An arginine projects from a short loop in this site on a bacterial hemin receptor, where the surrounding surface is mostly helical and rich in small or nonpolar side chains. The binder was an antibody Fv, altered one variant at a time. All structures were computed, and each effect on binding reported here rests on a calculated assessment of the interface rather than an experiment.

Target sequence: MTPQQTELIQQSFAKVVPIADQAAVLFYDRLFEIAPDVKPMFHDADMAEQRRKLMETLGIVVTGLSRLETVLPAASALAKRHVGYGAKDEHYPIVGSALPWTLEKGLSEAWNPELADAWTTAYGTLSGYMISEAHGAQAAE

Starting design: VH: QVQLVQSGAEVKKPGASVKVSCKASGYTFTDYFISWVRQAPGQGLEWMGWIFASYDITNYAQKLQGRVTMTTDTSTSTAYMELRSLRSDDTAVYYCARISLSSYWSMDLWGRGTLVTVSS VL: DIQMTQSPSSVSASVGDRVTITCRASQGIIIFLAWYQQKPGKAPKLLIYAAAILQSGVPSRFSGSGSGTDFTLTISSLQPEDFATYYCQQTKDDSLTFGGGTKVEIK

The two are predicted to dock like this:
Amino acid sequence: MTPQQTELIQQSFAKVVPIADQAAVLFYDRLFEIAPDVKPMFHDADMAEQRRKLMETLGIVVTGLSRLETVLPAASALAKRHVGYGAKDEHYPIVGSALPWTLEKGLSEAWNPELADAWTTAYGTLSGYMISEAHGAQAAE
Amino acid sequence: QVQLVQSGAEVKKPGASVKVSCKASGYTFTDYFISWVRQAPGQGLEWMGWIFASYDITNYAQKLQGRVTMTTDTSTSTAYMELRSLRSDDTAVYYCARISLSSYWSMDLWGRGTLVTVSS
Amino acid sequence: DIQMTQSPSSVSASVGDRVTITCRASQGIIIFLAWYQQKPGKAPKLLIYAAAILQSGVPSRFSGSGSGTDFTLTISSLQPEDFATYYCQQTKDDSLTFGGGTKVEIK
Repeated sequence: MTPQQTELIQQSFAKVVPIADQAAVLFYDRLFEIAPDVKPMFHDADMAEQRRKLMETLGIVVTGLSRLETVLPAASALAKRHVGYGAKDEHYPIVGSALPWTLEKGLSEAWNPELADAWTTAYGTLSGYMISEAHGAQAAE
Repeated sequence: QVQLVQSGAEVKKPGASVKVSCKASGYTFTDYFISWVRQAPGQGLEWMGWIFASYDITNYAQKLQGRVTMTTDTSTSTAYMELRSLRSDDTAVYYCARISLSSYWSMDLWGRGTLVTVSS
Repeated sequence: DIQMTQSPSSVSASVGDRVTITCRASQGIIIFLAWYQQKPGKAPKLLIYAAAILQSGVPSRFSGSGSGTDFTLTISSLQPEDFATYYCQQTKDDSLTFGGGTKVEIK
């Protein structure tokens, strides 16, 4: 992550904040479209609560990009709790596809390839940490 | 009933240390950061640092590096702030506050404060 | 550290008046700014986060605006319970710096 990428993400996220719930609706609609097999995991979920948790988790990552090493454990813990119905390693690429699509739709003409690269890099860093943490804990037993 | 309950007032001499406690109740302690903020008499608010409650991860204000230690005890849902090598200008009310991630790192829940007086 | 400058340092106003408090950051903080109210002998209370989002339970006479470096807290019609000191805080980076405060006194 470069300082320029961090700034791009934070500025674009600030534009999403006023429409956070609408963006979360778009995200889950897209997620269920590209990965229908994850939808049953949310059968008993309060989707308004899930949308709020999603935006909270995203806010943690975005606001912590300049302090990512410090906040990665918090981001990992909250993300695991967010998907508490049995999320698996193979779900991270699916989320990694749905999230940029959602931001593209929500940001419209403000979305560009440089911003897309920044978001992809940030998500890859977070998801890589979360996968490594889960496997590291398993190995240490 | 969501609250932070702090330990009582303390009087200390210069060179001593103080450890203030902050017990959380009514929410999942391990999901949040706890911040410490102090306020000298008649002065504004000064951020001291934060700790993530479920990990040994801290960040201290640069001015206080080397003098402050923040810890938690997750079994009692309690955060602690220890300030060492006290000086008279450390006289202040010390607050703990919960950092709210849904409010983008703002402090949505505060303890009532602990007065620490440092006098010779 | 990002420095936060509030103005005015104090203001006297009557019940029903519109009161405006400003806060300026030494560098861009986008919208990552919070406002707090503190009454004498009490802990601060969060009013507004993300520059303009009203915290739950806060009266609608309070509003916030601004982005980048310049931010404003407005009380549209001052009430007796609104005399207090108001603080801004940047939440963009880990210095989490507060402004110097603005004391609102009722005439």

The prefixes H: and L: mark the binder's heavy and light chains, and unprefixed residues belong to the target. Numbering is sequential along each chain.

In the starting model, the loop arginine, R67, lay against H:W105 and formed a salt bridge with L:D94. CDR-H3 covered the helical surface around I60 and T63, CDR-H2 faced T70 to A74, and CDR-L1 lay along Q10 to V17.

## Variant 1

Put simply, H:T58→N + L:I31→Y made the binder stick less tightly in the prediction. Neither residue at H:58 had a steady contact with the target. In CDR-L1, isoleucine had rested on nonpolar A14 and V17. Tyrosine kept A14 and reached Q10, hydrogen bonding to its backbone, but left V17, and the salt bridge from L:K92 to E7 disappeared. The larger ring may have suited this patch poorly, although the two replacements were not separated. The starting design was retained.

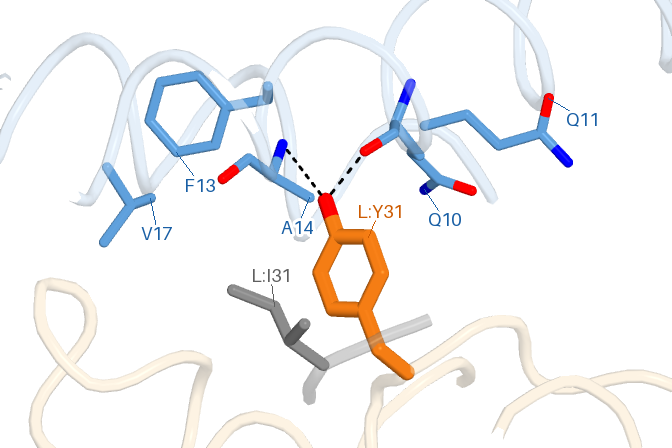
L:I31→Y beside Q10, A14 and V17, with the old side chain gray, the new one orange and target residues blue. Here and below, any dashes link polar atoms that lie close in one sampled model; the discussion ignores those that don't recur across predictions.

## Variant 2

Against the starting design, H:F52→M + L:D94→Q was predicted to give a poorer binder. Methionine in CDR-H2 preserved the phenylalanine's contact with A74 and added P73. In CDR-L3, neutral glutamine gave up the aspartate's salt bridge to R67 and only grazed T63, G64 and V71. H:W105 and L:D93 also lost R67, and L:K92 lost E7. Removing the charge plausibly loosened the whole arrangement around the arginine. Neither replacement was kept.

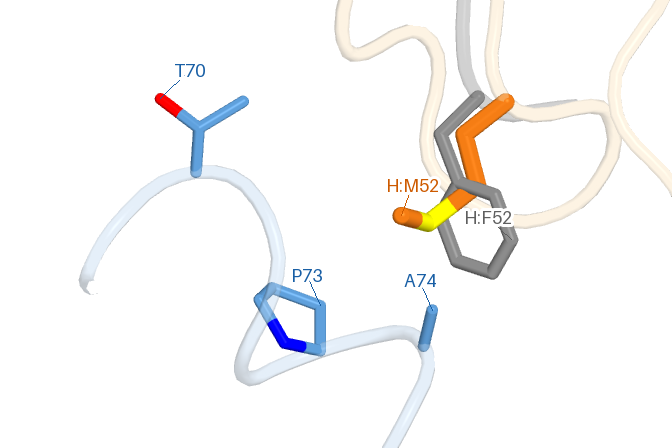
H:F52→M near T70, P73 and A74.

## Variant 3

What L:K92→G did was reduce predicted binding. This CDR-L3 lysine had formed a salt bridge with E7, whereas the glycine variant could not be placed reliably on the target. As a lone replacement, it showed that the position mattered in the model, perhaps through its charge, perhaps because glycine made the loop more flexible. Lysine stayed.

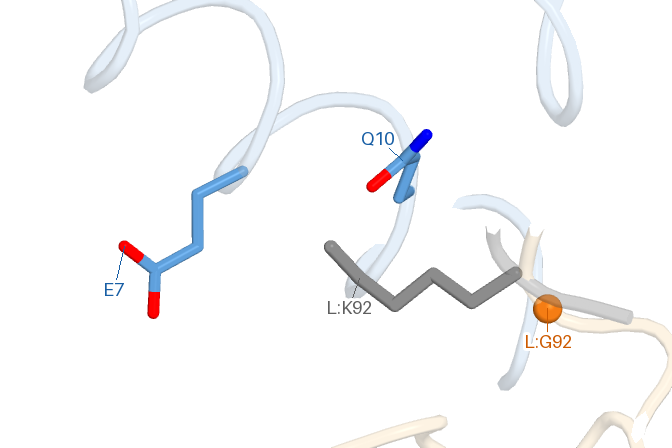
L:K92→G near E7 and Q10.

## Variant 4

With H:N59→V, computed binding was enhanced. The asparagine in CDR-H2 had made no lasting contact, while valine brushed T70 and H:W105 lost its packing against T63. A small nonpolar group may have suited the threonine's methyl group, but such a light touch hardly explained the gain. This variant became the best design so far.

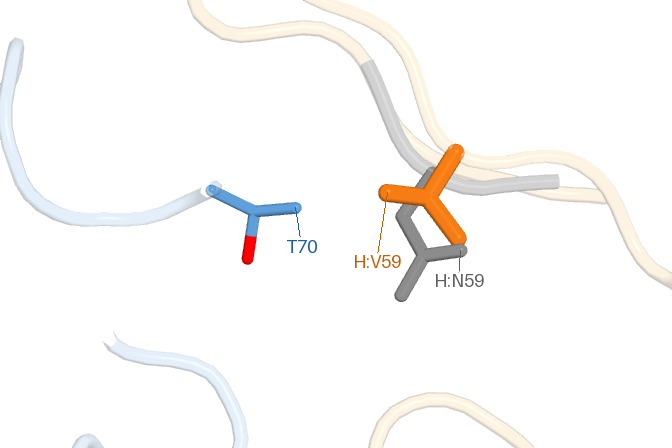
H:N59→V beside T70.

## Variant 5

H:A53→P + H:M107→L made the modelled binder hold the target more tightly. Neither position, in CDR-H2 and CDR-H3 respectively, engaged the target steadily before or after, so contacts offered no explanation. Proline restricts the backbone and leucine is less flexible than methionine, and either might have steadied its loop. Both were carried forward.

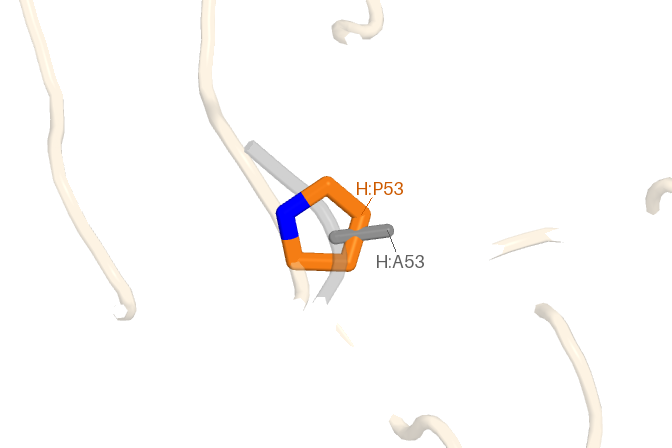
H:A53→P, with no target residue close enough to be drawn.

## Variant 6

Relative to the best design so far, H:F33→Y + H:S102→I was predicted to leave a weaker binder. The CDR-H1 phenylalanine had lightly touched V71, A74 and L78. Tyrosine lay against A74 and hydrogen bonded to the backbone of T70. In CDR-H3, isoleucine met E56 as serine had, setting a nonpolar group beside an acid. Meanwhile H:W50 lost V71, and L:D93 and L:D94 lost their hydrogen bonds to R67 and L68. The new bond apparently did not repay these losses, and the pair was dropped.

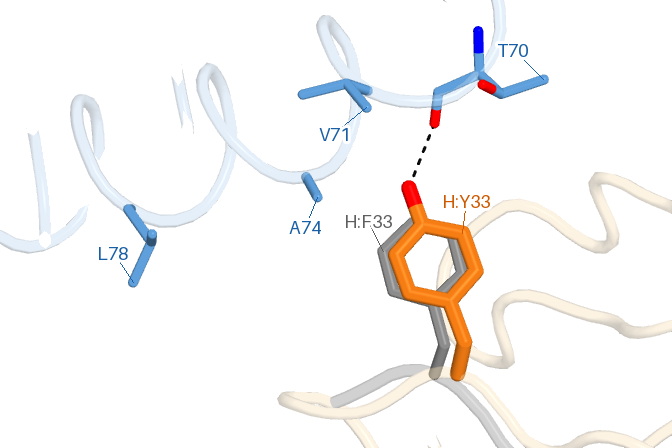
H:F33→Y among T70, V71, A74 and L78.

## Variant 7

The effect of H:D31→G + H:W105→Y was to cut predicted binding sharply. The CDR-H1 aspartate had formed a salt bridge with R81, and the CDR-H3 tryptophan had covered R67 and V71. With the charge removed and the ring reduced, no dependable binding position emerged. Either loss could have been responsible, and both original residues were retained.

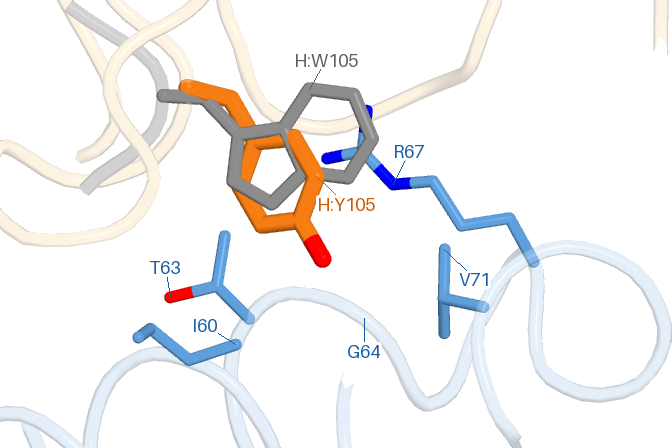
H:W105→Y near I60, T63, R67 and V71.

## Variant 8

When L:I30→M + L:D93→Q was examined, modelled binding was greatly diminished. The CDR-L1 isoleucine had rested against Q10 and Q11, and L:D93 had made a backbone hydrogen bond to R67. The variant's placement was too uncertain for new contacts to be assigned. Glutamine has the same backbone groups as aspartate, so any harm from it may have come through loop shape or the lost negative charge. Neither replacement was adopted.

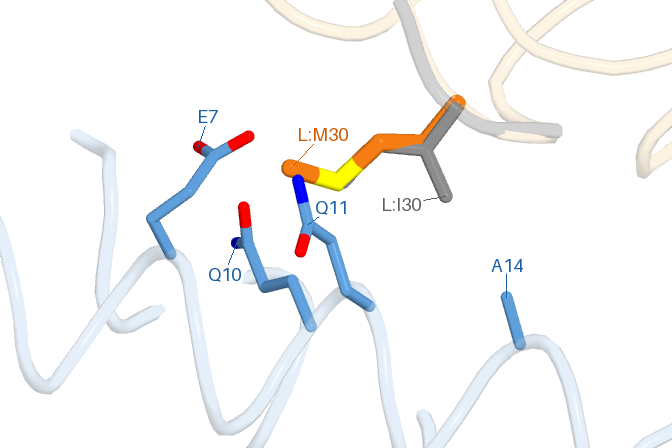
L:I30→M near Q10 and Q11, with the variant laid onto the earlier design's pose.

## Variant 9

In short, H:S100→D + H:S103→R tightened the binder's predicted grip. Neither CDR-H3 serine had been in steady contact with the target. The aspartate remained unengaged, but the long, positively charged arginine formed a salt bridge with E56, which H:S102 no longer touched. H:F33 also settled against V71, and H:Y104 against G59. The new charge pair was the likeliest cause, though an indirect contribution from aspartate could not be excluded. Both replacements entered the best design so far.

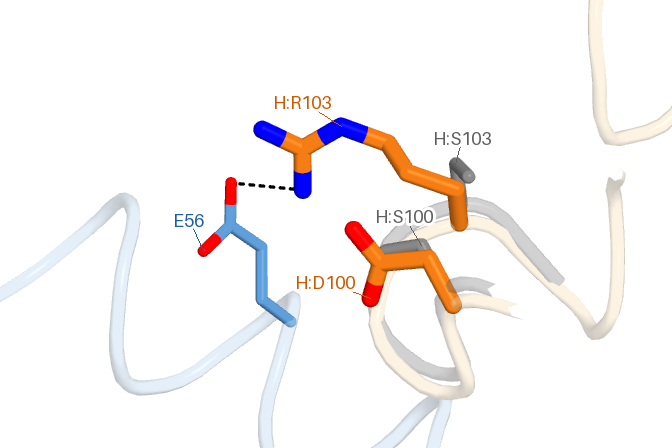
H:S103→R + H:S100→D, shown with E56.

## Variant 10

Compared with that design, H:S102→T + H:Y104→K was predicted to give a far poorer binder. Threonine kept the serine's contact with I60 and added E56. Lysine reached F13, G59 and T63, just as tyrosine had, while H:D31 lost L78 and H:F33 lost V71. Similar neighbours need not mean a similar fit, and a thin, charged chain probably filled this uncharged surface less well than a broad ring. The threonine may also have contributed. The pair was set aside.

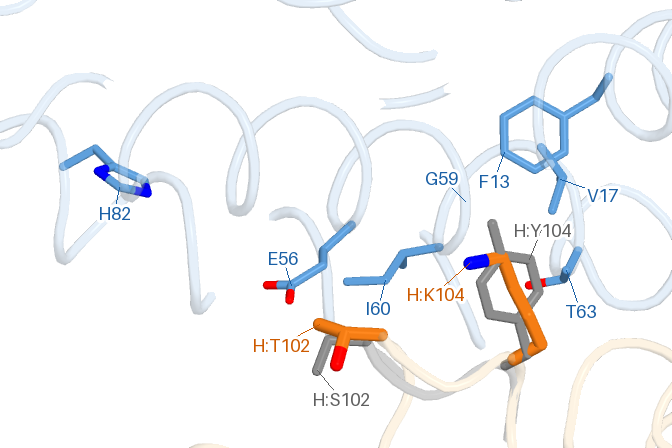
H:Y104→K + H:S102→T near F13, E56, G59, I60 and T63.

## Variant 11

H:F33→I + L:I31→L left predicted binding essentially as it was. Leucine preserved the contacts with A14 and V17, as suited a side chain of the same size and character. The isoleucine at H:33 lost the phenylalanine's contact with V71, but H:I57 took it up. H:L101 gained L78 and H:W105 hydrogen bonded to T63, while H:Y104 lost G59. These shifts appeared to balance, and the best design so far was unchanged.

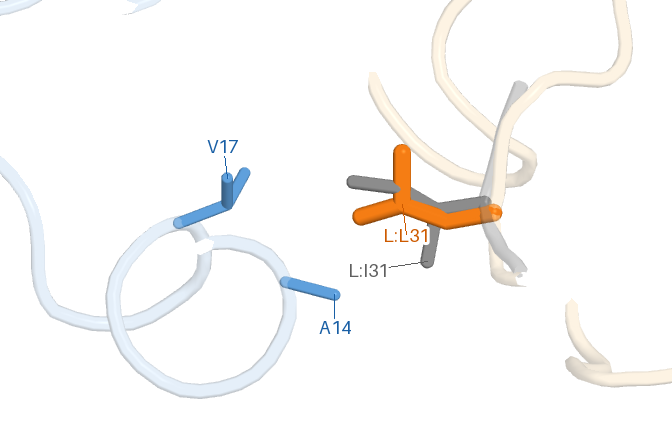
L:I31→L beside A14 and V17.

## Variant 12

Under H:S102→V + H:W105→F, computed binding was strongly diminished. Valine touched E56 in addition to the serine's partner, I60, and phenylalanine still met R67 and V71. However, the salt bridges from H:R103 to E56 and L:K92 to E7 vanished, as did the contact of H:Y104 with T63. H:F33 gained A74 and L:D94 a hydrogen bond to T70, evidently too little in exchange. Crowding near E56 or the smaller ring could have shifted the interface. Neither replacement was kept.

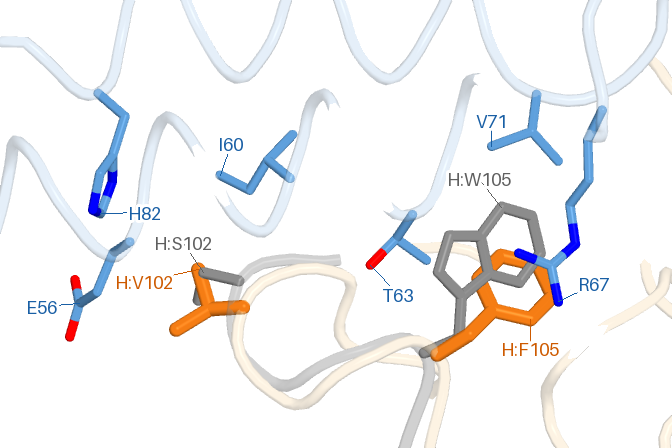
H:W105→F + H:S102→V near E56, I60, T63, R67 and V71.

## Variant 13

H:D31→G + H:W105→Y, now applied to the design carrying H:R103, again made the modelled binder stick far less tightly. Glycine lost both the salt bridge to R81 and the contact with L78. Tyrosine kept V71 but met T63 in place of R67. H:F33, H:Y55 and H:L101 also parted from V71, A74 and A75, respectively, suggesting that the heavy chain's hold on this helix had loosened. The pair was again discarded.

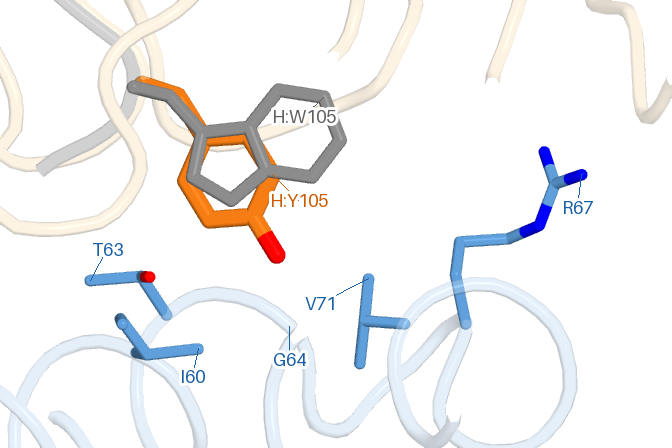
H:W105→Y amid T63, G64, R67 and V71.

## Variant 14

Against the best design so far, H:I57→T + H:Y104→R was predicted to leave a much poorer binder. The CDR-H2 isoleucine had rested on T70, and the tyrosine on F13, G59 and T63. After replacement, the complex could not be modelled with confidence. As with lysine, a positive charge at H:104 may have been ill suited to that uncharged surface, although the more polar threonine could share the blame. Neither was carried forward.

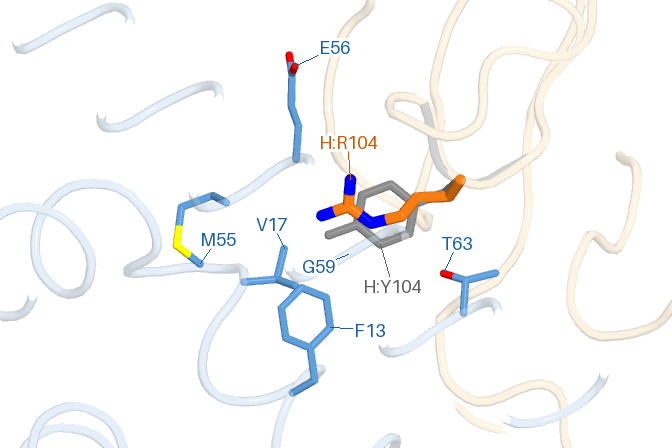
H:Y104→R near F13, V17, G59 and T63.

## The final design and its site

The best design overall was variant 9, which carried H:A53→P + H:N59→V + H:S100→D + H:S103→R + H:M107→L. Its interface was modelled with confidence, and it was predicted to bind far better than the starting design.

Final design: VH: QVQLVQSGAEVKKPGASVKVSCKASGYTFTDYFISWVRQAPGQGLEWMGWIFPSYDITVYAQKLQGRVTMTTDTSTSTAYMELRSLRSDDTAVYYCARIDLSRYWSLDLWGRGTLVTVSS VL: DIQMTQSPSSVSASVGDRVTITCRASQGIIIFLAWYQQKPGKAPKLLIYAAAILQSGVPSRFSGSGSGTDFTLTISSLQPEDFATYYCQQTKDDSLTFGGGTKVEIK

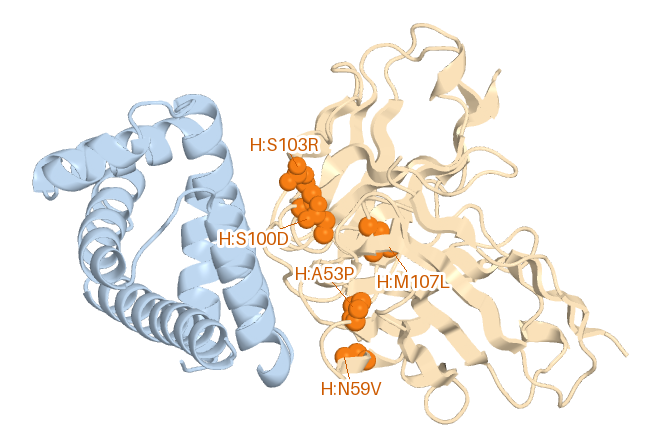
The whole final complex, with the target pale blue, the binder pale orange and the side chains that differ from the start as orange spheres.

The predictions favored large aromatic residues at the centre of the interface, with H:Y104 over F13, G59 and T63 and H:W105 over R67 and V71. Around them they favored complementary charges: H:D31 for R81, L:D94 for R67, L:K92 for E7 and H:R103 for E56. The backbone of CDR-L3 supplied further hydrogen bonds to S66 and R67. Aliphatic side chains suited L:30, L:31 and H:57, with isoleucine or leucine serving against A14 and V17. Valine at H:59 helped, as did the pairing of H:P53 with H:L107, despite little or no direct contact.

The predictions disfavored variants that removed those charges, shrank the ring at H:105, placed a positive charge at H:104 or exchanged the small serine at H:102 for a branched residue. They also gave no reward for tyrosine at L:31 or H:33, even though each added a hydrogen bond. Because only the replacements at L:92 and H:59 were tested alone, the other preferences remained inferences from paired changes and modelled contacts.